Mutating a nanobody against a Bdellovibrio zinc-binding domain

Our target is a chemoreceptor zinc-binding domain-containing protein from Bdellovibrio, possibly just one domain of it: MKTNDIVLAHAKYKLSLRNFVENGSELQVPDEDLLFWLRDNKRSLSHLPAFQHLEKEHEAFCNYVSAVLTLVDAGQRSQARELIKSEMFVLLSEEIVSSIAVLERAAK

Our starting binder is this nanobody: QVQLQESGGGLVQPGGSLRLSCAASGDIDSILAIGWYRQSPGKQRELVATIVRVLGIDHVYSVKGRFTISRENAKNAWYLQMNSLKPEDTGVYYCHALGLGSPDSWGQGTQVTVSS

Predicted complex (target, then binder):
Amino acid sequence: MKTNDIVLAHAKYKLSLRNFVENGSELQVPDEDLLFWLRDNKRSLSHLPAFQHLEKEHEAFCNYVSAVLTLVDAGQRSQARELIKSEMFVLLSEEIVSSIAVLERAAK
Amino acid sequence: QVQLQESGGGLVQPGGSLRLSCAASGDIDSILAIGWYRQSPGKQRELVATIVRVLGIDHVYSVKGRFTISRENAKNAWYLQMNSLKPEDTGVYYCHALGLGSPDSWGQGTQVTVSS
């Protein structure tokens, strides 16, 4: 899977998460594509600082999303909505996209 | 409404450590999340660590591996422990509170300078 495909998959996951929190729809696109991409590329790329940063950023993002999903499951949609609307969430996601771009340049 | 005051900034040598404090007053029970952000000259503000309240329990999410956010047991102060500081860590550090049903609150910022 190319890096452009990973960025698109991440964006689609965020849209799906927003619809789930706002409308109660099923969460249909997991962020597993980035997880599998990191796993599949770890042996060849883990020496690069950008890859190490991306792994940590992805972990932080997933933990944040887990908090959102826990709140939805507990019926606390107002709190879940505030978390996904926050600048905090936006910056976590933007760090991932930025690190993918840096990593793509470093690996060429 | 919540009021925030940062403290603990200053000048430190590379490799050193610094602990920032964020003291909150007012409607502390309305706080959903506390974040530490930094803004370096000429750059956009970035999140460095956050603590999020989930069902009354605080959960820590650290974005920068050398930085750790923690909460004081007295429940109205939060800390950012910064280790192995580098010159690129220089900037103004802000404490931010995300509140449920309230406007977000920002501290005034504290300057951190890492210089040889």

Residues are numbered sequentially along each chain, not by an antibody scheme. Every structure and outcome here is computed, and nothing has been measured at the bench.

The nanobody lies against a mostly helical surface. In CDR1, L32 meets target Q79 and E82, and A33 meets M88. In CDR2, V52 rests on target Y64 and L83, V54 on A67, T70 and L71, and L55 on A74. In CDR3, L98 touches target L83 and S86, and L100 touches Q79.

The framework also takes part. Y37 and L47 cover target M88, L91 and L92, while Y61 lies against target N63 and Y64 and hydrogen-bonds to the N63 backbone. R45 forms a salt bridge with target E87, and E46 sits near the like-charged target E95.

Each round mutates the baseline, the best design so far, and only improvements carry forward.

1. Q: Imagine a binder that differs from the baseline only by D104→Y. How would its affinity compare? A: It is predicted to be lower. This CDR3 aspartate has no steady target contact, yet with an aromatic ring in place of its charge, the binder cannot be placed reliably. The contacts do not explain why.

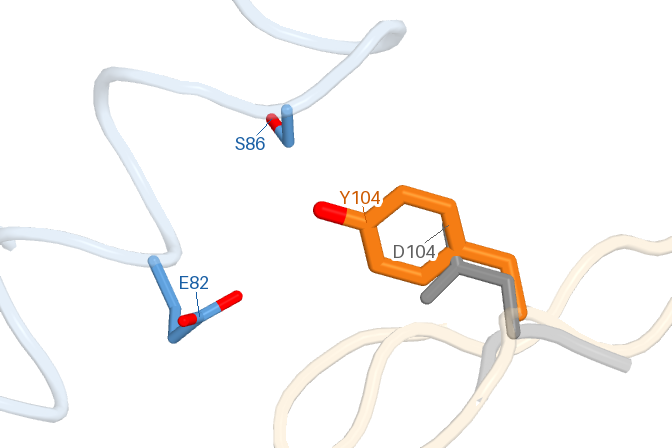
D104→Y near target E82 and S86, with the old side chain gray, the new one orange and target residues blue. Only one of the repeated predictions is pictured each time, with dashes for its possible hydrogen bonds; only those that persist from model to model count as bonds in the text.

2. Q: Is L55→G predicted to improve on the baseline? A: No, it is a step backward. The CDR2 leucine rests against target A74, and with glycine the pose becomes uncertain. Removing the side chain probably gives up a hydrophobic contact and may loosen the loop.

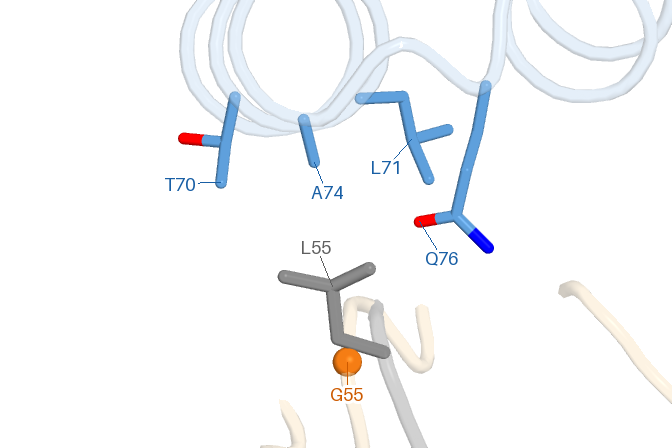
L55→G beside target T70, L71, A74 and Q76.

3. Q: Would L32→Q, L55→G and G99→T together be a gain or a loss for binding? A: A predicted loss. The leucines that meet target Q79, E82 and A74 are replaced, while G99 in CDR3 has no steady contact to lose. No dependable pose emerges. L55→G is unfavorable alone, so we learn little about the other two.

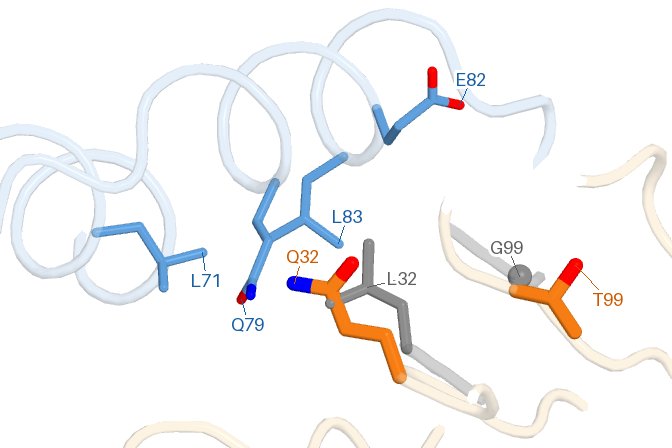
L32→Q and G99→T, overlaid on the earlier pose, with target L71, Q79, E82 and L83.

4. Q: Suppose the only change is L98→R. What happens to affinity? A: It is expected to fall. L98 lies against target L83 and S86, and the arginine variant has no clear placement. Despite the acidic target residues nearby, this spot seems to suit a compact hydrocarbon better than a long, charged side chain.

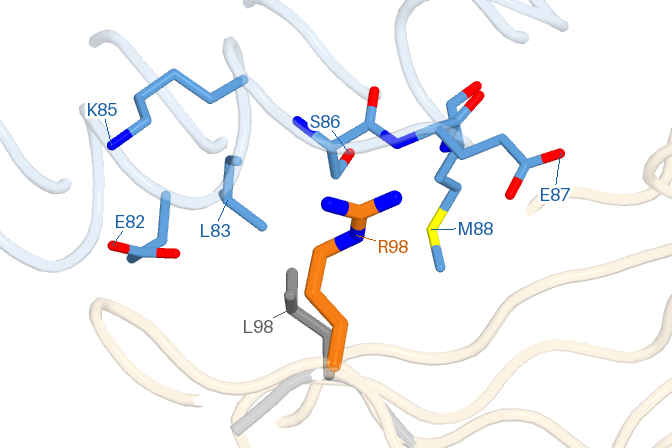
L98→R, overlaid on the earlier pose, with target E82, L83, K85, S86, E87 and M88.

5. Q: Does R53→K improve on the baseline? A: Yes, the prediction improves, and K53 joins the baseline. In CDR2, the arginine makes no steady contact, whereas lysine grazes target Q79. Elsewhere, binder W106 now meets target E87. The positive charge is retained, so the benefit may come from a small shift in how the binder sits.

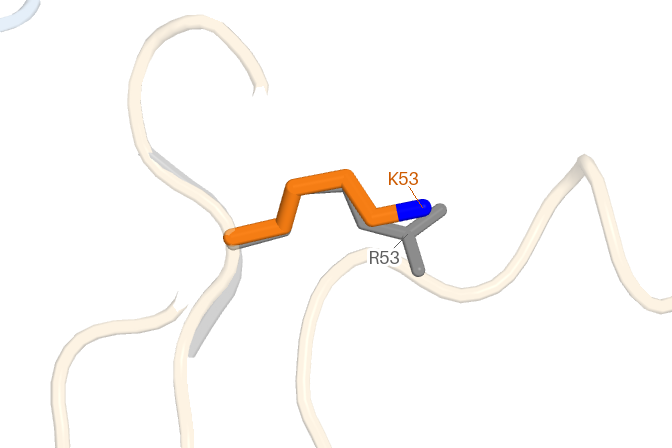
R53→K, with no target residue close enough to draw.

6. Q: Is L55→H a gain or a loss? A: A large predicted loss. Leucine's contact with target A74 gives way to an uncertain pose. A polar, rigid imidazole is probably a poor partner for alanine's methyl group.

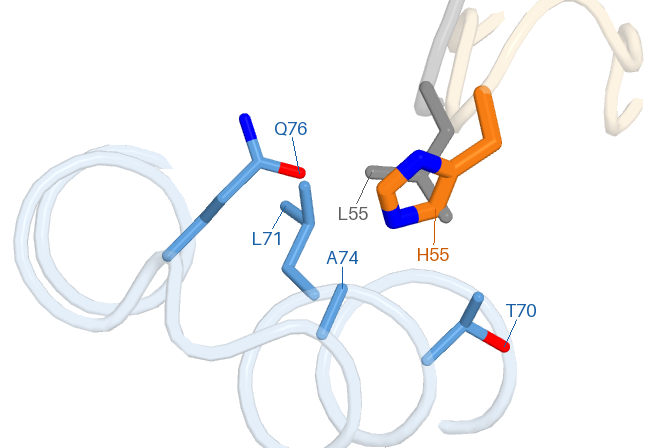
L55→H beside target T70, L71, A74 and Q76.

7. Q: Picture the baseline with I57→T. How does affinity compare? A: It is predicted to be roughly unchanged, so I57 stays. Neither side chain at this CDR2 position holds a target contact, which may explain why a smaller, more polar residue is tolerated. Binder T50 settles against target Y64, without evident benefit.

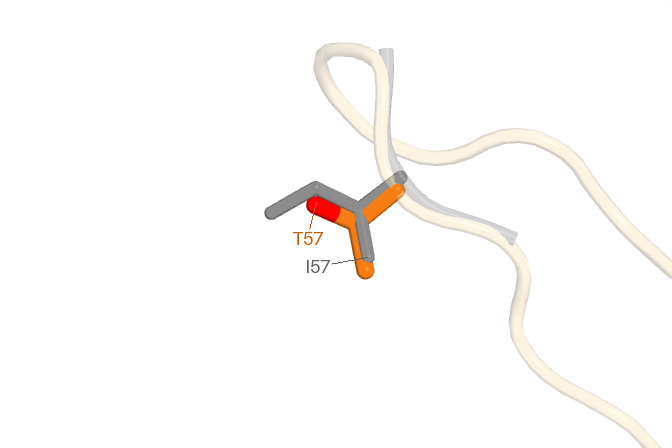
I57→T, with no target residue close enough to draw.

8. Q: Would V52→F be an improvement? A: No, it is predicted to be a long step backward. V52 in CDR2 fits against target Y64 and L83, but the phenylalanine variant finds no convincing pose. Both residues are hydrophobic, so the likely trouble is a ring too large for the space.

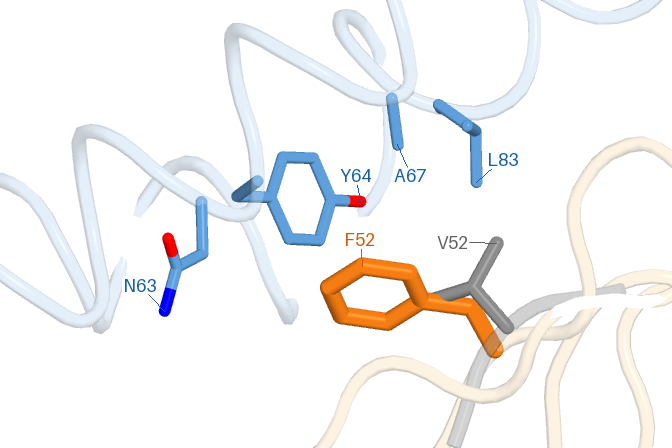
V52→F among target N63, Y64, A67 and L83.

9. Q: Does L32→N bring a gain or a loss? A: A computed loss. L32 lies along target Q79 and E82, and with asparagine the placement is unreliable. Those neighbors are polar, but their side chains have hydrocarbon stems, which leucine probably covers better than a short amide does.

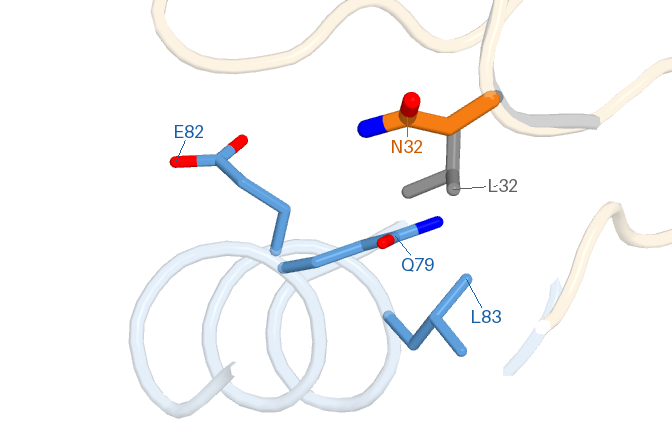
L32→N beside target Q79, E82 and L83.

10. Q: Imagine changing only L55→Y. Where does affinity go? A: Far lower, by prediction. The leucine contact with target A74 is again replaced by an ill-defined pose. Since glycine, histidine and tyrosine all fare worse, the site appears to want a medium-sized aliphatic side chain.

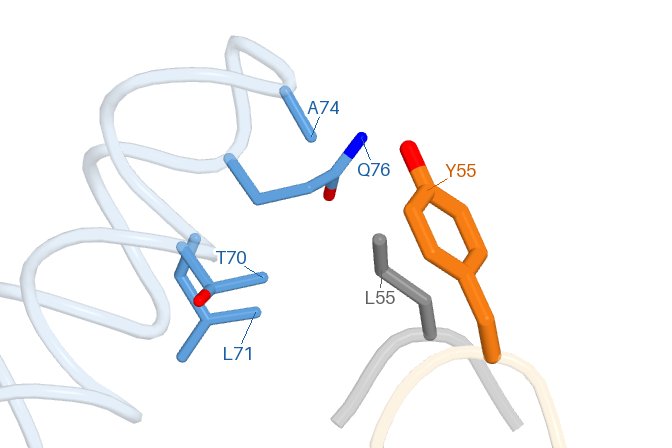
L55→Y, overlaid on the earlier pose, with target T70, L71, A74 and Q76.

11. Q: Do L32→Q, D58→N and G99→T together improve on the baseline? A: No, the predicted setback is large. In the baseline, L32 meets target Q79 and E82, G99 brushes E82, and D58 in CDR2 has no steady partner. The variant cannot be positioned with confidence. An amide at position 32 is a suspect, given round 9, but no mutation here is isolated.

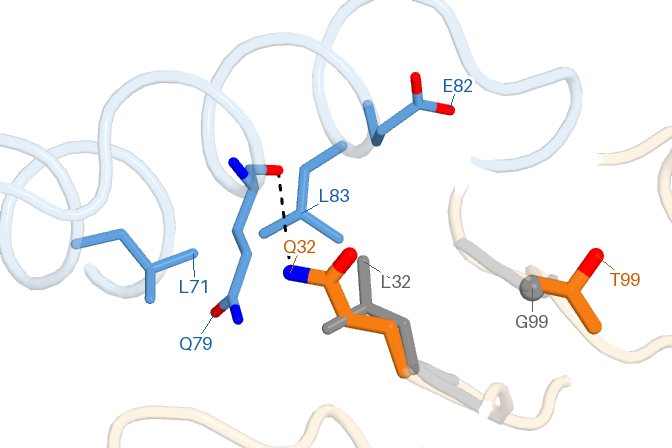
L32→Q and G99→T with target L71, Q79, E82 and L83.

12. Q: Are L32→I, G35→R and T50→A a gain or a loss? A: A heavy predicted loss, with no trustworthy pose. Besides altering the contact with target Q79 and E82, they change G35 in CDR1, which skims target M88, and T50 in CDR2, which skims target Y64 and M88. Arginine may crowd the space glycine leaves, though we cannot separate the three effects.

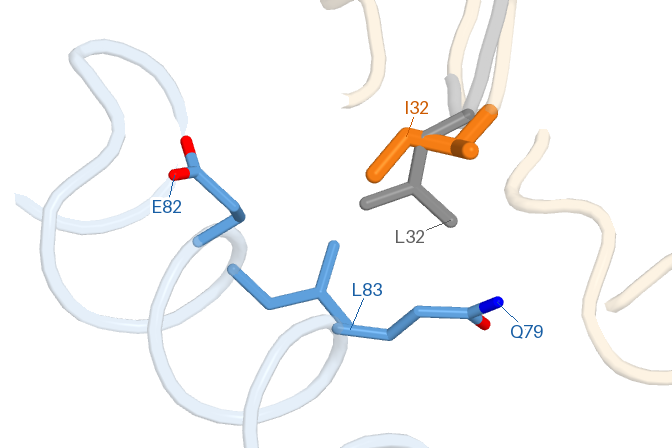
L32→I, overlaid on the earlier pose, with target Q79, E82 and L83.

13. Q: Take a version with A33→L, L55→M and L100→H. How does its affinity compare? A: It is predicted to be much lower. The original residues touch target M88, A74 and Q79 respectively, and the variant's placement is uncertain. Extra bulk against M88 could be responsible, but so could either of the other changes.

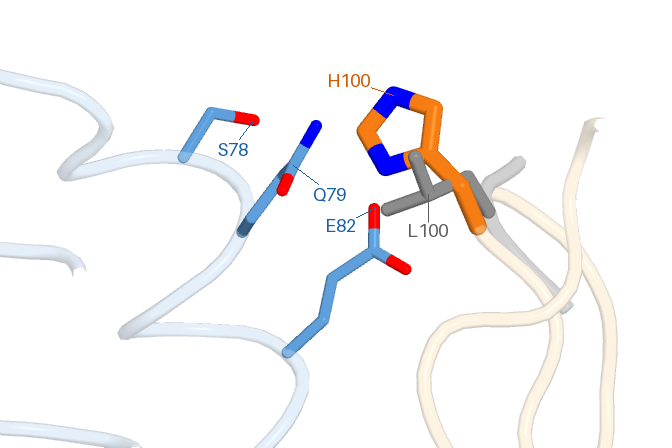
L100→H beside target S78, Q79 and E82.

14. Q: Is D104→Y an improvement on the present baseline? A: Yes, a large predicted one, and Y104 is kept. Like the aspartate, the tyrosine makes no steady target contact. The new contacts are in the framework, where binder V63 meets target L92 and binder K64 forms a salt bridge with target E57. The effect therefore looks indirect. The only sequence difference from round 1 is K53, and the contacts do not explain the reversal.

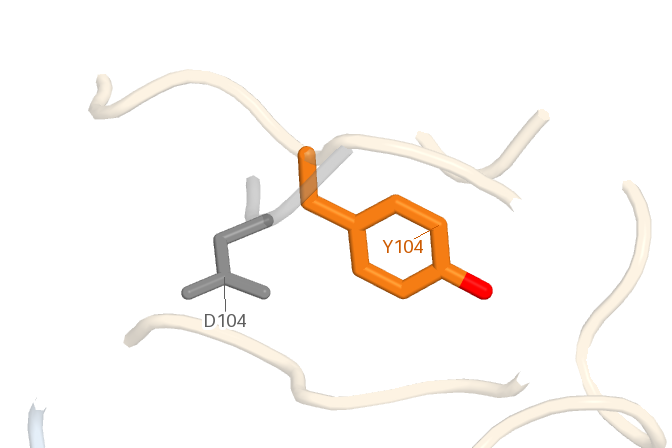
D104→Y, with no target residue close enough to draw.

15. Q: Would L55→G, L98→E and L100→D be a gain or a loss? A: A large computed loss. G55 no longer reaches target A74. E98 keeps target S86 and meets M88, but leaves L83 and brings its negative charge close to E87. D100 trades leucine's contacts with target S78, Q79 and E82 for a hydrogen bond to Q79. Binder L32, V52 and Y61 also lose hold of target E82, L83 and Y64 respectively. Lost hydrophobic contact and charge repulsion plausibly both contribute.

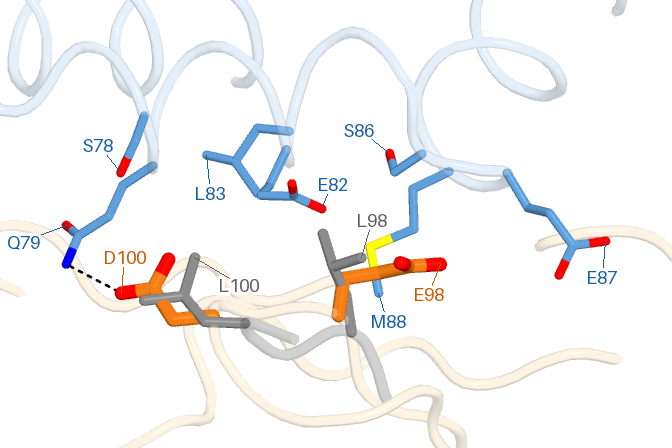
L98→E and L100→D with target S78, Q79, E82, L83, S86, E87 and M88.

16. Q: Suppose we make only G99→P. How does affinity compare? A: It is predicted to drop. Glycine lightly touches target E82, while proline has no steady contact. Binder L32 shifts from target E82 to L83, and binder L100 loses target S78. Proline restricts the backbone and may hold this version of CDR3 in a less suitable shape.

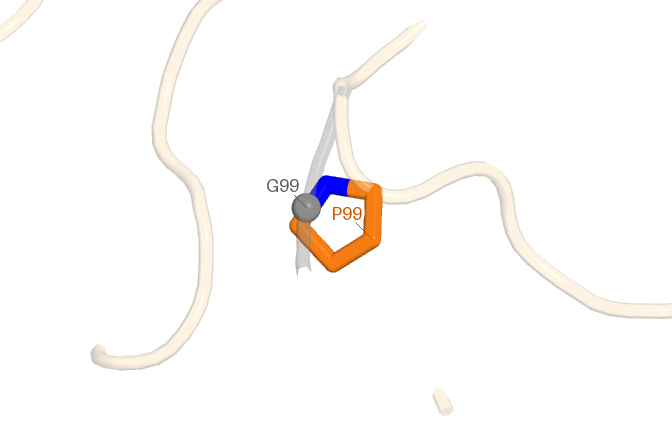
G99→P, with no target residue close enough to draw.

17. Q: Do G99→P, L100→D and S102→E together improve on the baseline? A: Yes, they are a predicted improvement and are kept. P99 now rests against target E82, which glycine only brushes. D100 gives up leucine's contacts with target S78, Q79 and E82, and position 102 has no steady contact before or after. Binder L32 gains target L83, binder L98 moves from L83 to M88, and binder K64 adds a salt bridge with target E95. Proline alone is unfavorable, so its new neighbors may let the loop settle differently, but the credit belongs to the set.

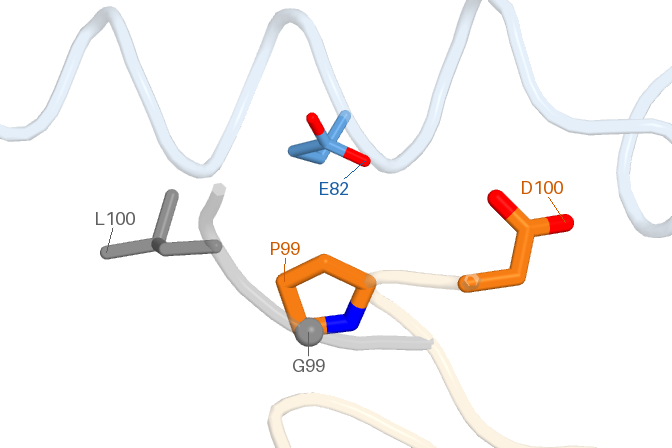
L100→D and G99→P near target E82, with the old binder overlaid on the new pose.

The best design overall comes from round 17 and carries R53→K, G99→P, L100→D, S102→E and D104→Y. Its modelled interface is confident, and it is predicted to bind far better than the start.

Final sequence: QVQLQESGGGLVQPGGSLRLSCAASGDIDSILAIGWYRQSPGKQRELVATIVKVLGIDHVYSVKGRFTISRENAKNAWYLQMNSLKPEDTGVYYCHALPDGEPYSWGQGTQVTVSS

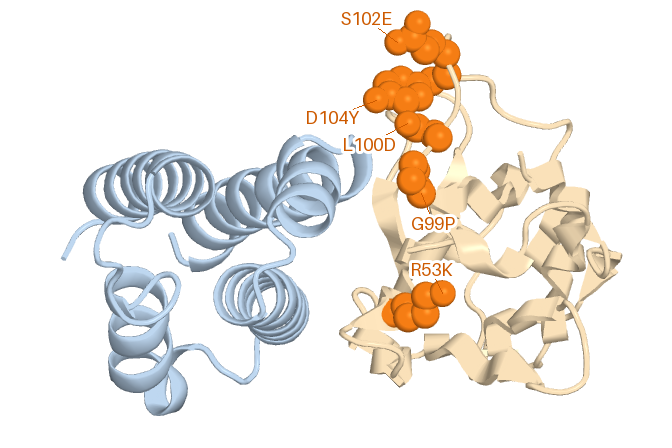
The whole final complex, with the target pale blue, the binder pale orange and side chains that differ from the start as orange spheres.

So what does this target want from a binder? The predictions favor aliphatic side chains of modest size against its helices: L32 on target Q79, E82 and L83, V52 on Y64 and L83, L55 on A74, and L98 on S86 and M88. Binder V54, Y37, L47 and Y61 maintain further contacts, though they are never mutated. At target E57 and E95, the favored design supplies a positive partner in binder K64, with binder V63 beside it on target L92.

The predictions argue against rings at binder positions 52 and 55, glycine at 55, a short amide at 32 and charge at 98, although the evidence against glutamate there comes from a combination. They favor K53, Y104 in the presence of K53, and P99 accompanied by D100 and E102. Most of these residues make little direct contact, so their predicted value seems to lie in how they position the rest of the binder.